Edits to a minibinder against a bacterial (2Fe-2S)-binding protein

The target was a bacterial (2Fe-2S)-binding protein, or possibly one domain of it: MSWEAICLVSALPVNELQEFMTSDGALVIVMHNALDEIKVYQGLCPHQRRSLADGYLGNNLLTCAAHMWQFDLQNGKGVNGTDCNLASYPTKIDGDQLMIDASAVEANSLW

The starting design was a 93-residue minibinder: SEAALRRLSRADLEDYLVLRRLNREVMEYARRIEREARSPAGPPSPAERERMYDELNRRIRVRGEARARVKEVYARNRGDPEVAAVLRDALNW

Co-folded model of the target and the binder:
């Protein structure tokens, strides 16, 4: 395991995506939802690697801006005909630090 | 290729063409949302923005249904490489 801090929890807006870069240069997206849950997923769309932070967020669905592939942010699953899922990152909170373990995660890519 | 498309049944060709059209229409609607956000009259209100995203989601859902049908067409045509390639392009669009 290799825990790293990516942001302060207190700095996360509710129901808005935030994009961060891991120490190894991978992009991740963070969602702090209205139920006070924090979800961390790969930041690039598995379809053709478009940044998901450029996408459209509504009704807990993230729509990639390139080809409108959709993901349910509760669990990272592709929906509405999307053929791929978002890889999720293990998380923990240490004080106000949101920590992730990127060492166990390989981002999904169809390309 | 046009020759590959002629080898599809009428029903299978229709499913392919519907998916092609819906792929384009979803993108056109998404571009309309972007244009409205930059309107000289100002961006849409929060309620208007929510309605536009609800409509975008509806369009994507309908395209997802069309994708499911073309996946069945693809499964039936895996033995014809030219037809499979045409169908795969629409699915991976």
């Amino acid at each position: 395991m290799s825990w790293e801090a990516i942001c302060l929890v207190s700095a996360l807006p509710v129901n808005e995506l935030q994009e961060f870069m891991t120490s190894d240069g991978a992009l991740v997206i963070v969602m702090h939802n209205a139920l006070d849950e924090i979800k961390v997923y790969q930041g690039l769309c598995p379809h053709q690697r478009r940044s998901l932070a450029d996408g459209y967020l509504g009704n807990n669905l993230l729509t990639c801006a390139a080809h409108m592939w959709q993901f349910d942010l509760q669990n990272g699953k592709g929906v509405n005909g999307t053929d791929c899922n978002l890889a999720s990152y293990p998380t923990k909170i240490d004080g106000d630090q949101l920590m992730i373990d990127a060492s166990a995660v390989e981002a999904n890519s169809l390309w | 290729s046009e020759a590959a498309l002629r080898r599809l049944s009428r029903a299978d060709l229709e499913d392919y063409l519907v998916l092609r059209r819906l792929n384009r229409e979803v993108m056109e609607y998404a571009r309309r949302i972007e244009r409205e956000a930059r309107s000289p009259a100002g961006p849409p209100s929060p309620a208007e923005r929510e309605r536009m995203y609800d409509e975008l989601n509806r369009r994507i859902r309908v395209r997802g249904e069309a994708r499911a049908r073309v996946k069945e067409v693809y499964a039936r045509n895996r033995g014809d490489p030219e037809v499979a390639a045409v169908l795969r392009d629409a699915l991976n669009w």

The target site comprised strand residues, including Tyr56, Met68 and Gln70, and nearby loop residues, including His47, Asn59, His67, Asn80 and Asp83. The binder met it with its second and third helices and its C-terminal end. All structures and binding effects came from computational prediction, not laboratory measurement. Each round tested a binder edit against the baseline, the best design up to that point.

The first round concerned M27Y, which was predicted to leave binding about the same. Met27, in helix 2, had packed against the target's Ala66 and Met68, whereas tyrosine only grazed them. That packing appeared to be dispensable.

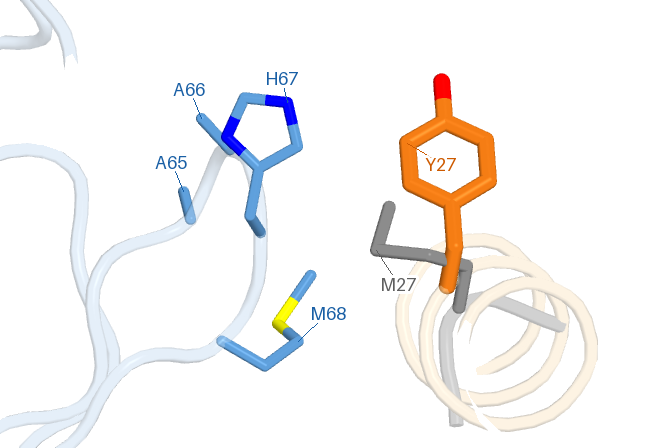
M27Y near target Ala66 and Met68, with the old side chain in gray, the new one in orange and target residues in blue. Dashes in these pictures mark polar contacts in a single prediction; the text follows the consensus of the predictions, so the two can differ.

Per the model, binding after M52Q moved neither up nor down. Neither side chain at this helix 3 position made steady contact with the target. Elsewhere, binder Glu34 lost its hydrogen bond to target Tyr56, at no evident cost.

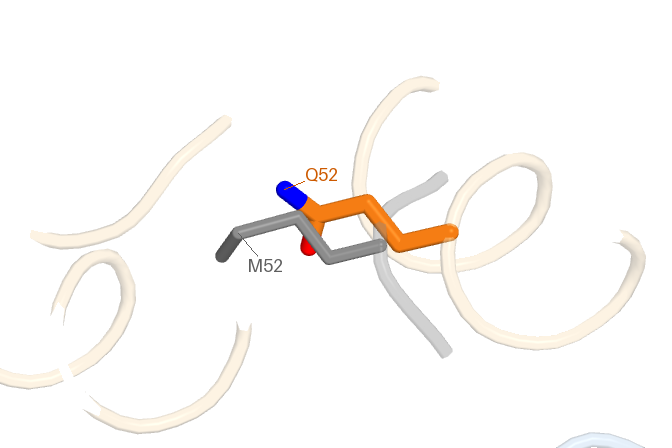
M52Q, with no target residue close enough to be drawn.

Of the baseline and the N57H variant, the baseline was the better predicted binder. Asn57, in helix 3, had hydrogen-bonded to target Gln70. With histidine, the complex could not be placed confidently, so its contacts were unknown. The bulkier ring may not have fitted where the small amide did.

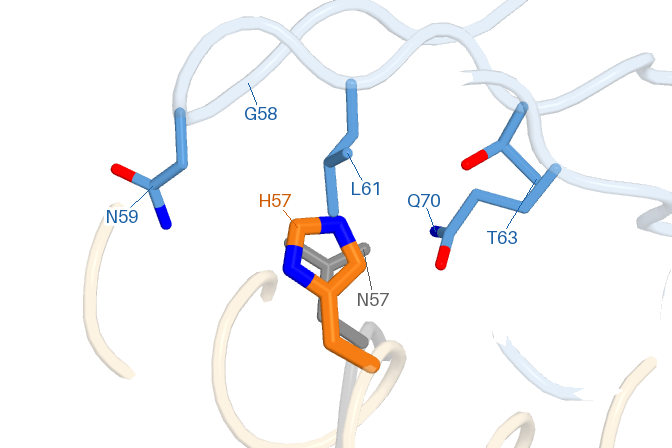
N57H near target Gly58, Asn59, Thr63 and Gln70.

When the binder took on D54V, the result was no clear change in predicted binding. Asp54, in helix 3, had hydrogen-bonded to target Asn59, while the nonpolar valine made no lasting contact. Binder Trp93 gained a backbone hydrogen bond to target His67, which may have offset any loss.

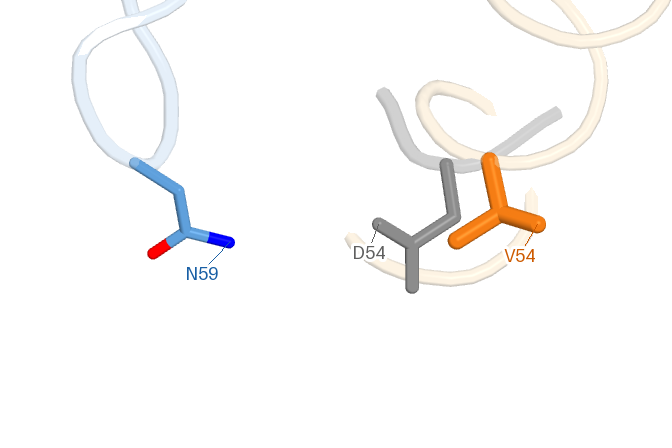
D54V beside target Asn59.

The model suggested that E34I had little effect on recognition of the target. Glu34, in helix 2, had both packed against and hydrogen-bonded to target Tyr56, which isoleucine scarcely reached. As in the M52Q round, the hydrogen bond seemed expendable.

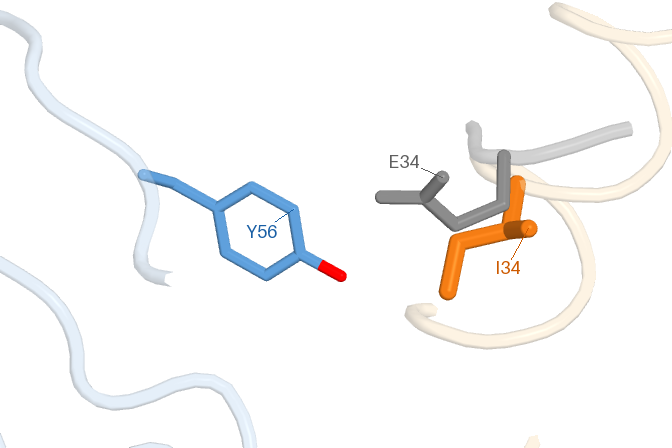
E34I beside target Tyr56.

Adding M27H was expected to make binding no different. Histidine exchanged the methionine's packing on target Ala66 and Met68 for a hydrogen bond to the Ala66 backbone. The position thus tolerated both rings tried, and Met27 was kept.

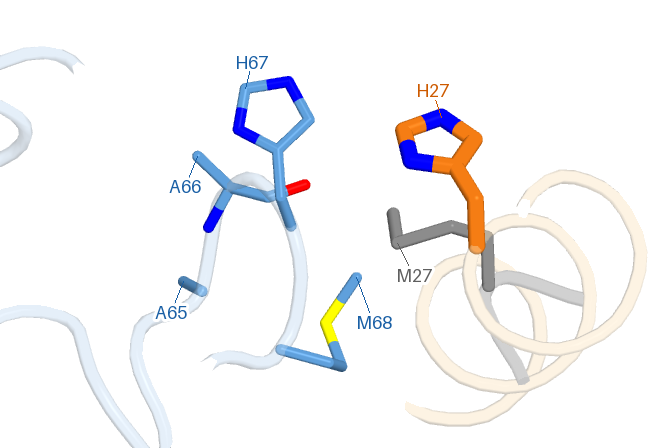
M27H near target Ala66, His67 and Met68.

The next edit, D54H, left predicted binding essentially unchanged. Like valine, histidine gave up the hydrogen bond to target Asn59 and found no stable replacement. This time no other contact appeared, suggesting that the bond itself contributed little.

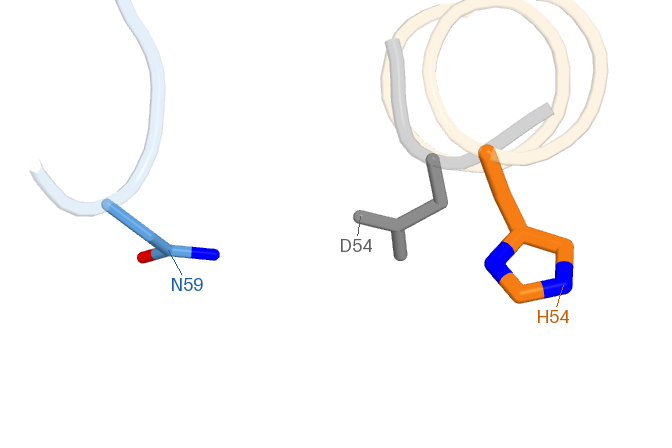
D54H beside target Asn59.

After W93Y, modelled binding moved upward, and the variant became the baseline. Trp93, the binder's final residue, had packed against target His67. Tyr93 instead formed hydrogen bonds involving backbone atoms with target His47 and Trp69. The smaller ring may have let the end of the chain settle into a better position.

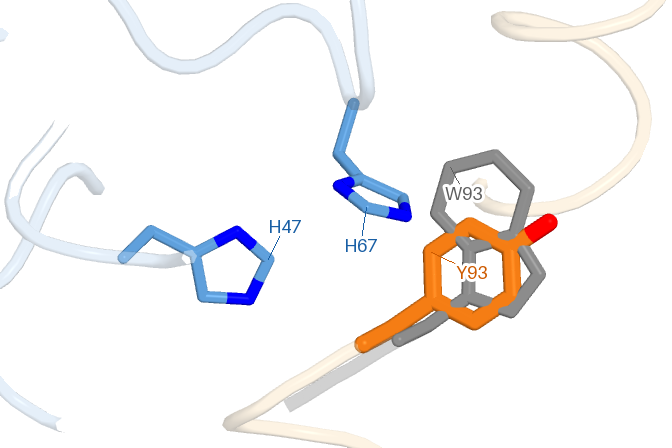
W93Y near target His47 and His67.

Between the Y53N variant and the baseline, the prediction favored the baseline. Tyr53, in helix 3, had packed against target Tyr56, whereas asparagine only brushed Gly58 and Asn59. A short polar side chain probably offered too little nonpolar surface to this stretch of target strand.

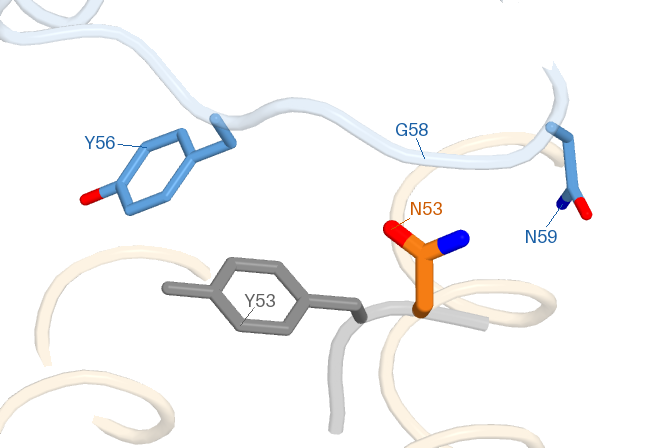
Y53N near target Tyr56, Gly58 and Asn59.

Taking on R67H improved predicted binding, and the edit was carried forward. Arg67, in helix 3, had packed against target Trp69 and Gly81, hydrogen-bonded to the Gly81 backbone and formed a salt bridge with Asp83. Histidine kept the Gly81 contacts, left Trp69, and both packed against and hydrogen-bonded to Asp83. Binder Lys71 also gained packing on Asp83, while Tyr93 lost its bond to target His47. A compact, less flexible polar side chain may have suited this target loop better than the long arginine.

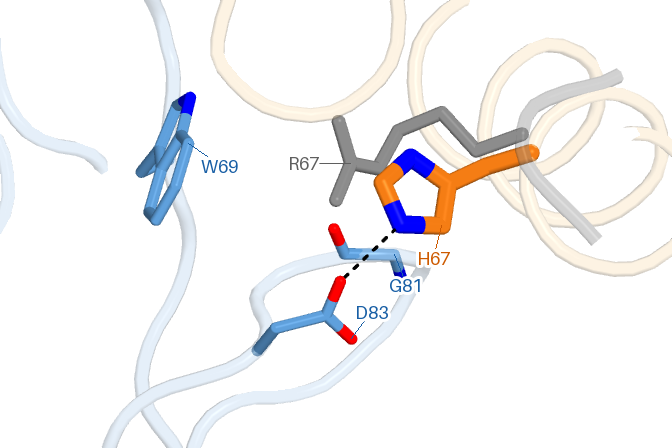
R67H near target Trp69, Gly81 and Asp83.

The model indicated that I33L did not appreciably affect recognition. Ile33, in helix 2, lay just within reach of target Tyr56, and leucine made no consistent contact. Exchanging these similar side chains at the edge of the interface apparently sacrificed little.

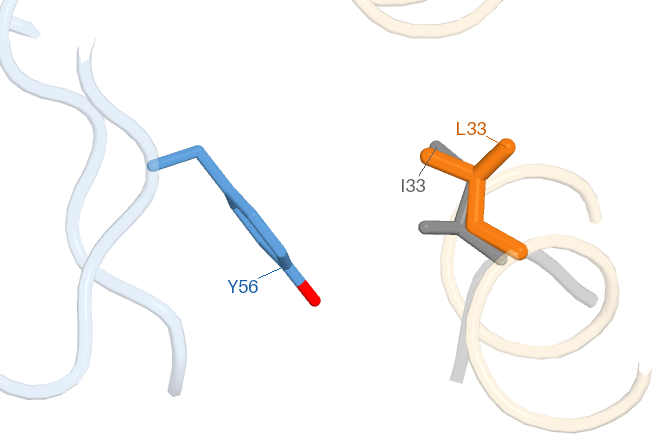
I33L beside target Tyr56.

Introducing R61F made no real difference to expected binding. Arg61, in helix 3, had packed against target Asn80, which phenylalanine touched only lightly. Binder Arg63 also lost its hydrogen bond to the backbone of target His67, without an apparent penalty.

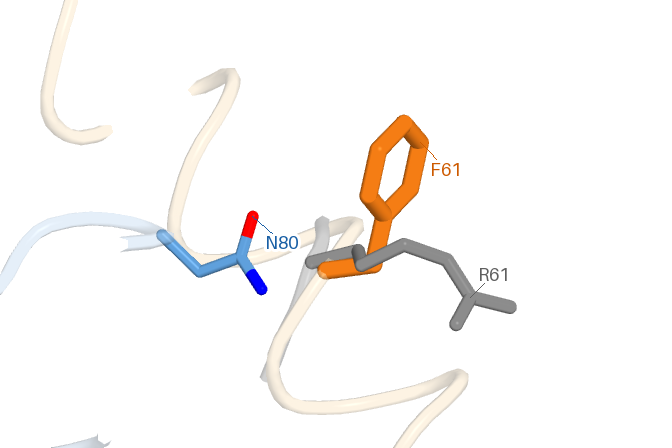
R61F beside target Asn80.

The following round tested I60V, which was predicted to help binding and was retained. Ile60, in helix 3, had packed against target Met68 and Gln70, and valine kept only the Gln70 contact. Elsewhere, binder Ile33 gained packing on target Tyr56, binder Leu56 gained packing on target Thr63, and binder Asp54 recovered its bond to Asn59, which had lapsed in the baseline. Removing a methyl group may have let the helices sit closer to the target.

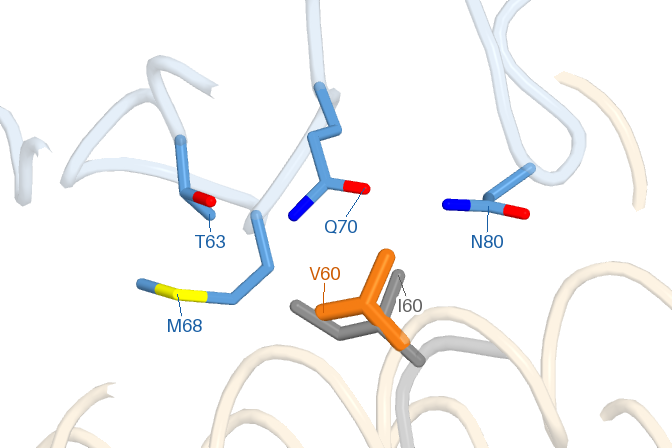
I60V near target Thr63, Met68, Gln70 and Asn80.

With Y53I, computed binding rose, giving a new baseline. Binder Tyr53 had by then been packing against target Tyr56 and Leu57, while isoleucine made only glancing contact with these and Gly58. The contacts alone did not explain the gain. Given the earlier loss with asparagine, the position seemed to favor nonpolar character without needing an aromatic ring.

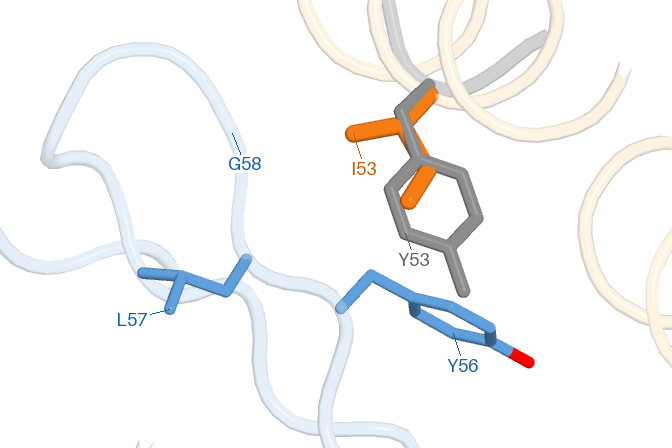
Y53I near target Tyr56, Leu57 and Gly58.

Neither the baseline nor the E28D variant was clearly the better predicted binder. The edit shortened an acidic side chain in helix 2 while preserving its charge, and neither form engaged the target steadily.

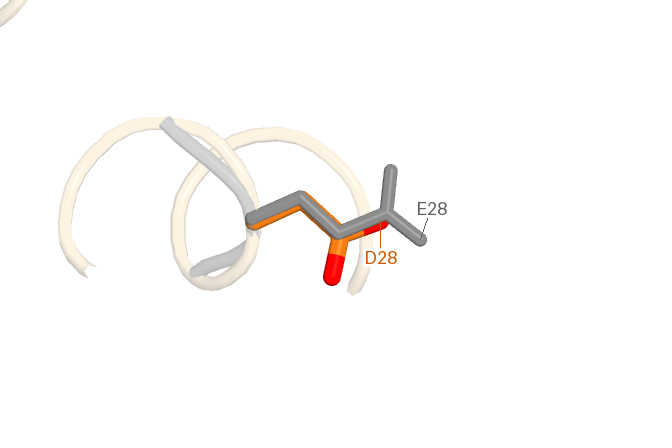
E28D, with no target residue near enough to be shown.

When the binder took on R61A, predicted binding held about level. Arg61 was only skimming target Asn80 in this baseline, and alanine did likewise. Together with the phenylalanine result, this suggested that neither charge nor size mattered much here.

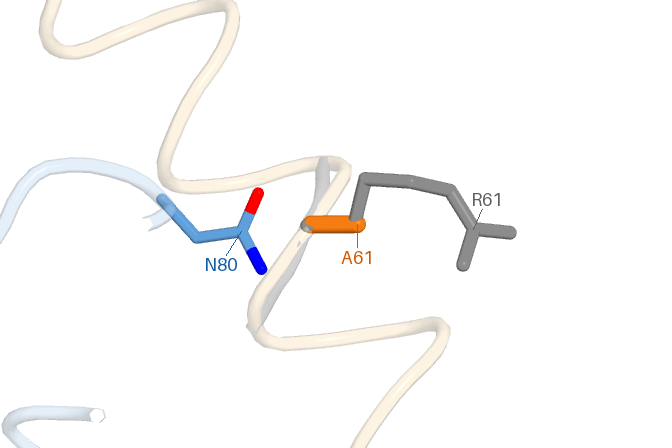
R61A beside target Asn80.

The model suggested that N23L enhanced recognition of the target, and the edit was kept. Neither asparagine nor leucine at this helix 2 position held a contact with the target, although binder Tyr93 gained packing on target His67. The effect was probably indirect. Leucine favors helices more than asparagine does and may have steadied the binder's fold.

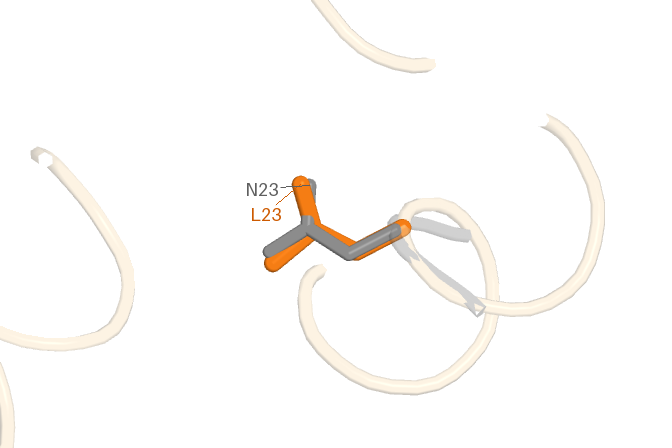
N23L, with no target residue within drawing distance.

The best design overall combined N23L, Y53I, I60V, R67H and W93Y. It was predicted to bind far better than the starting design, with a confidently modelled interface.

Its sequence was: SEAALRRLSRADLEDYLVLRRLLREVMEYARRIEREARSPAGPPSPAERERMIDELNRRVRVRGEAHARVKEVYARNRGDPEVAAVLRDALNY

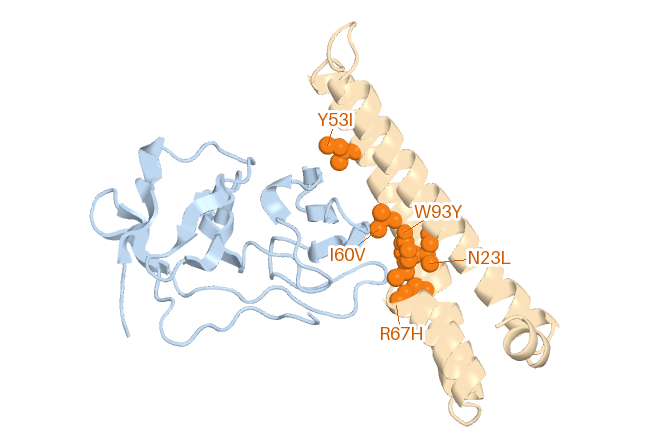
The whole final complex, with the target in pale blue, the binder in pale orange and side chains that differ from the start as orange spheres.

Taken together, the predictions favored nonpolar cover over the target's strands, flanked by well-placed polar groups. In the final model, binder Val26, Met27, Ala30 and Leu56 packed around target Met68, and binder Ile33, Glu34 and Leu56 met target Tyr56. Binder Arg63 hydrogen-bonded to the backbone of target His67 and Met68, binder Lys71 formed a salt bridge with target Asp83, and binder Asn92 made a backbone hydrogen bond with target His47. Of these binder positions, only 27, 33 and 34 were varied, so the needs of the others remained untested.

The clearest predicted preferences were for compact side chains along helix 3. These were a branched nonpolar residue at 53, which finally packed on target Leu57; asparagine at 57, bonding to target Gln70 and the Gly58 backbone; valine at 60, against Gln70; and histidine at 67, facing target Gly81 and Asp83. Tyrosine was preferred to tryptophan at 93, beside target His67, and leucine to asparagine at 23, despite its lack of direct contact. Binder positions 27, 28, 33, 34, 52, 54 and 61 tolerated the substitutions tried but gained nothing from them. The changes to avoid, according to the predictions, were a short polar residue such as asparagine at 53 and a bulkier ring such as histidine at 57.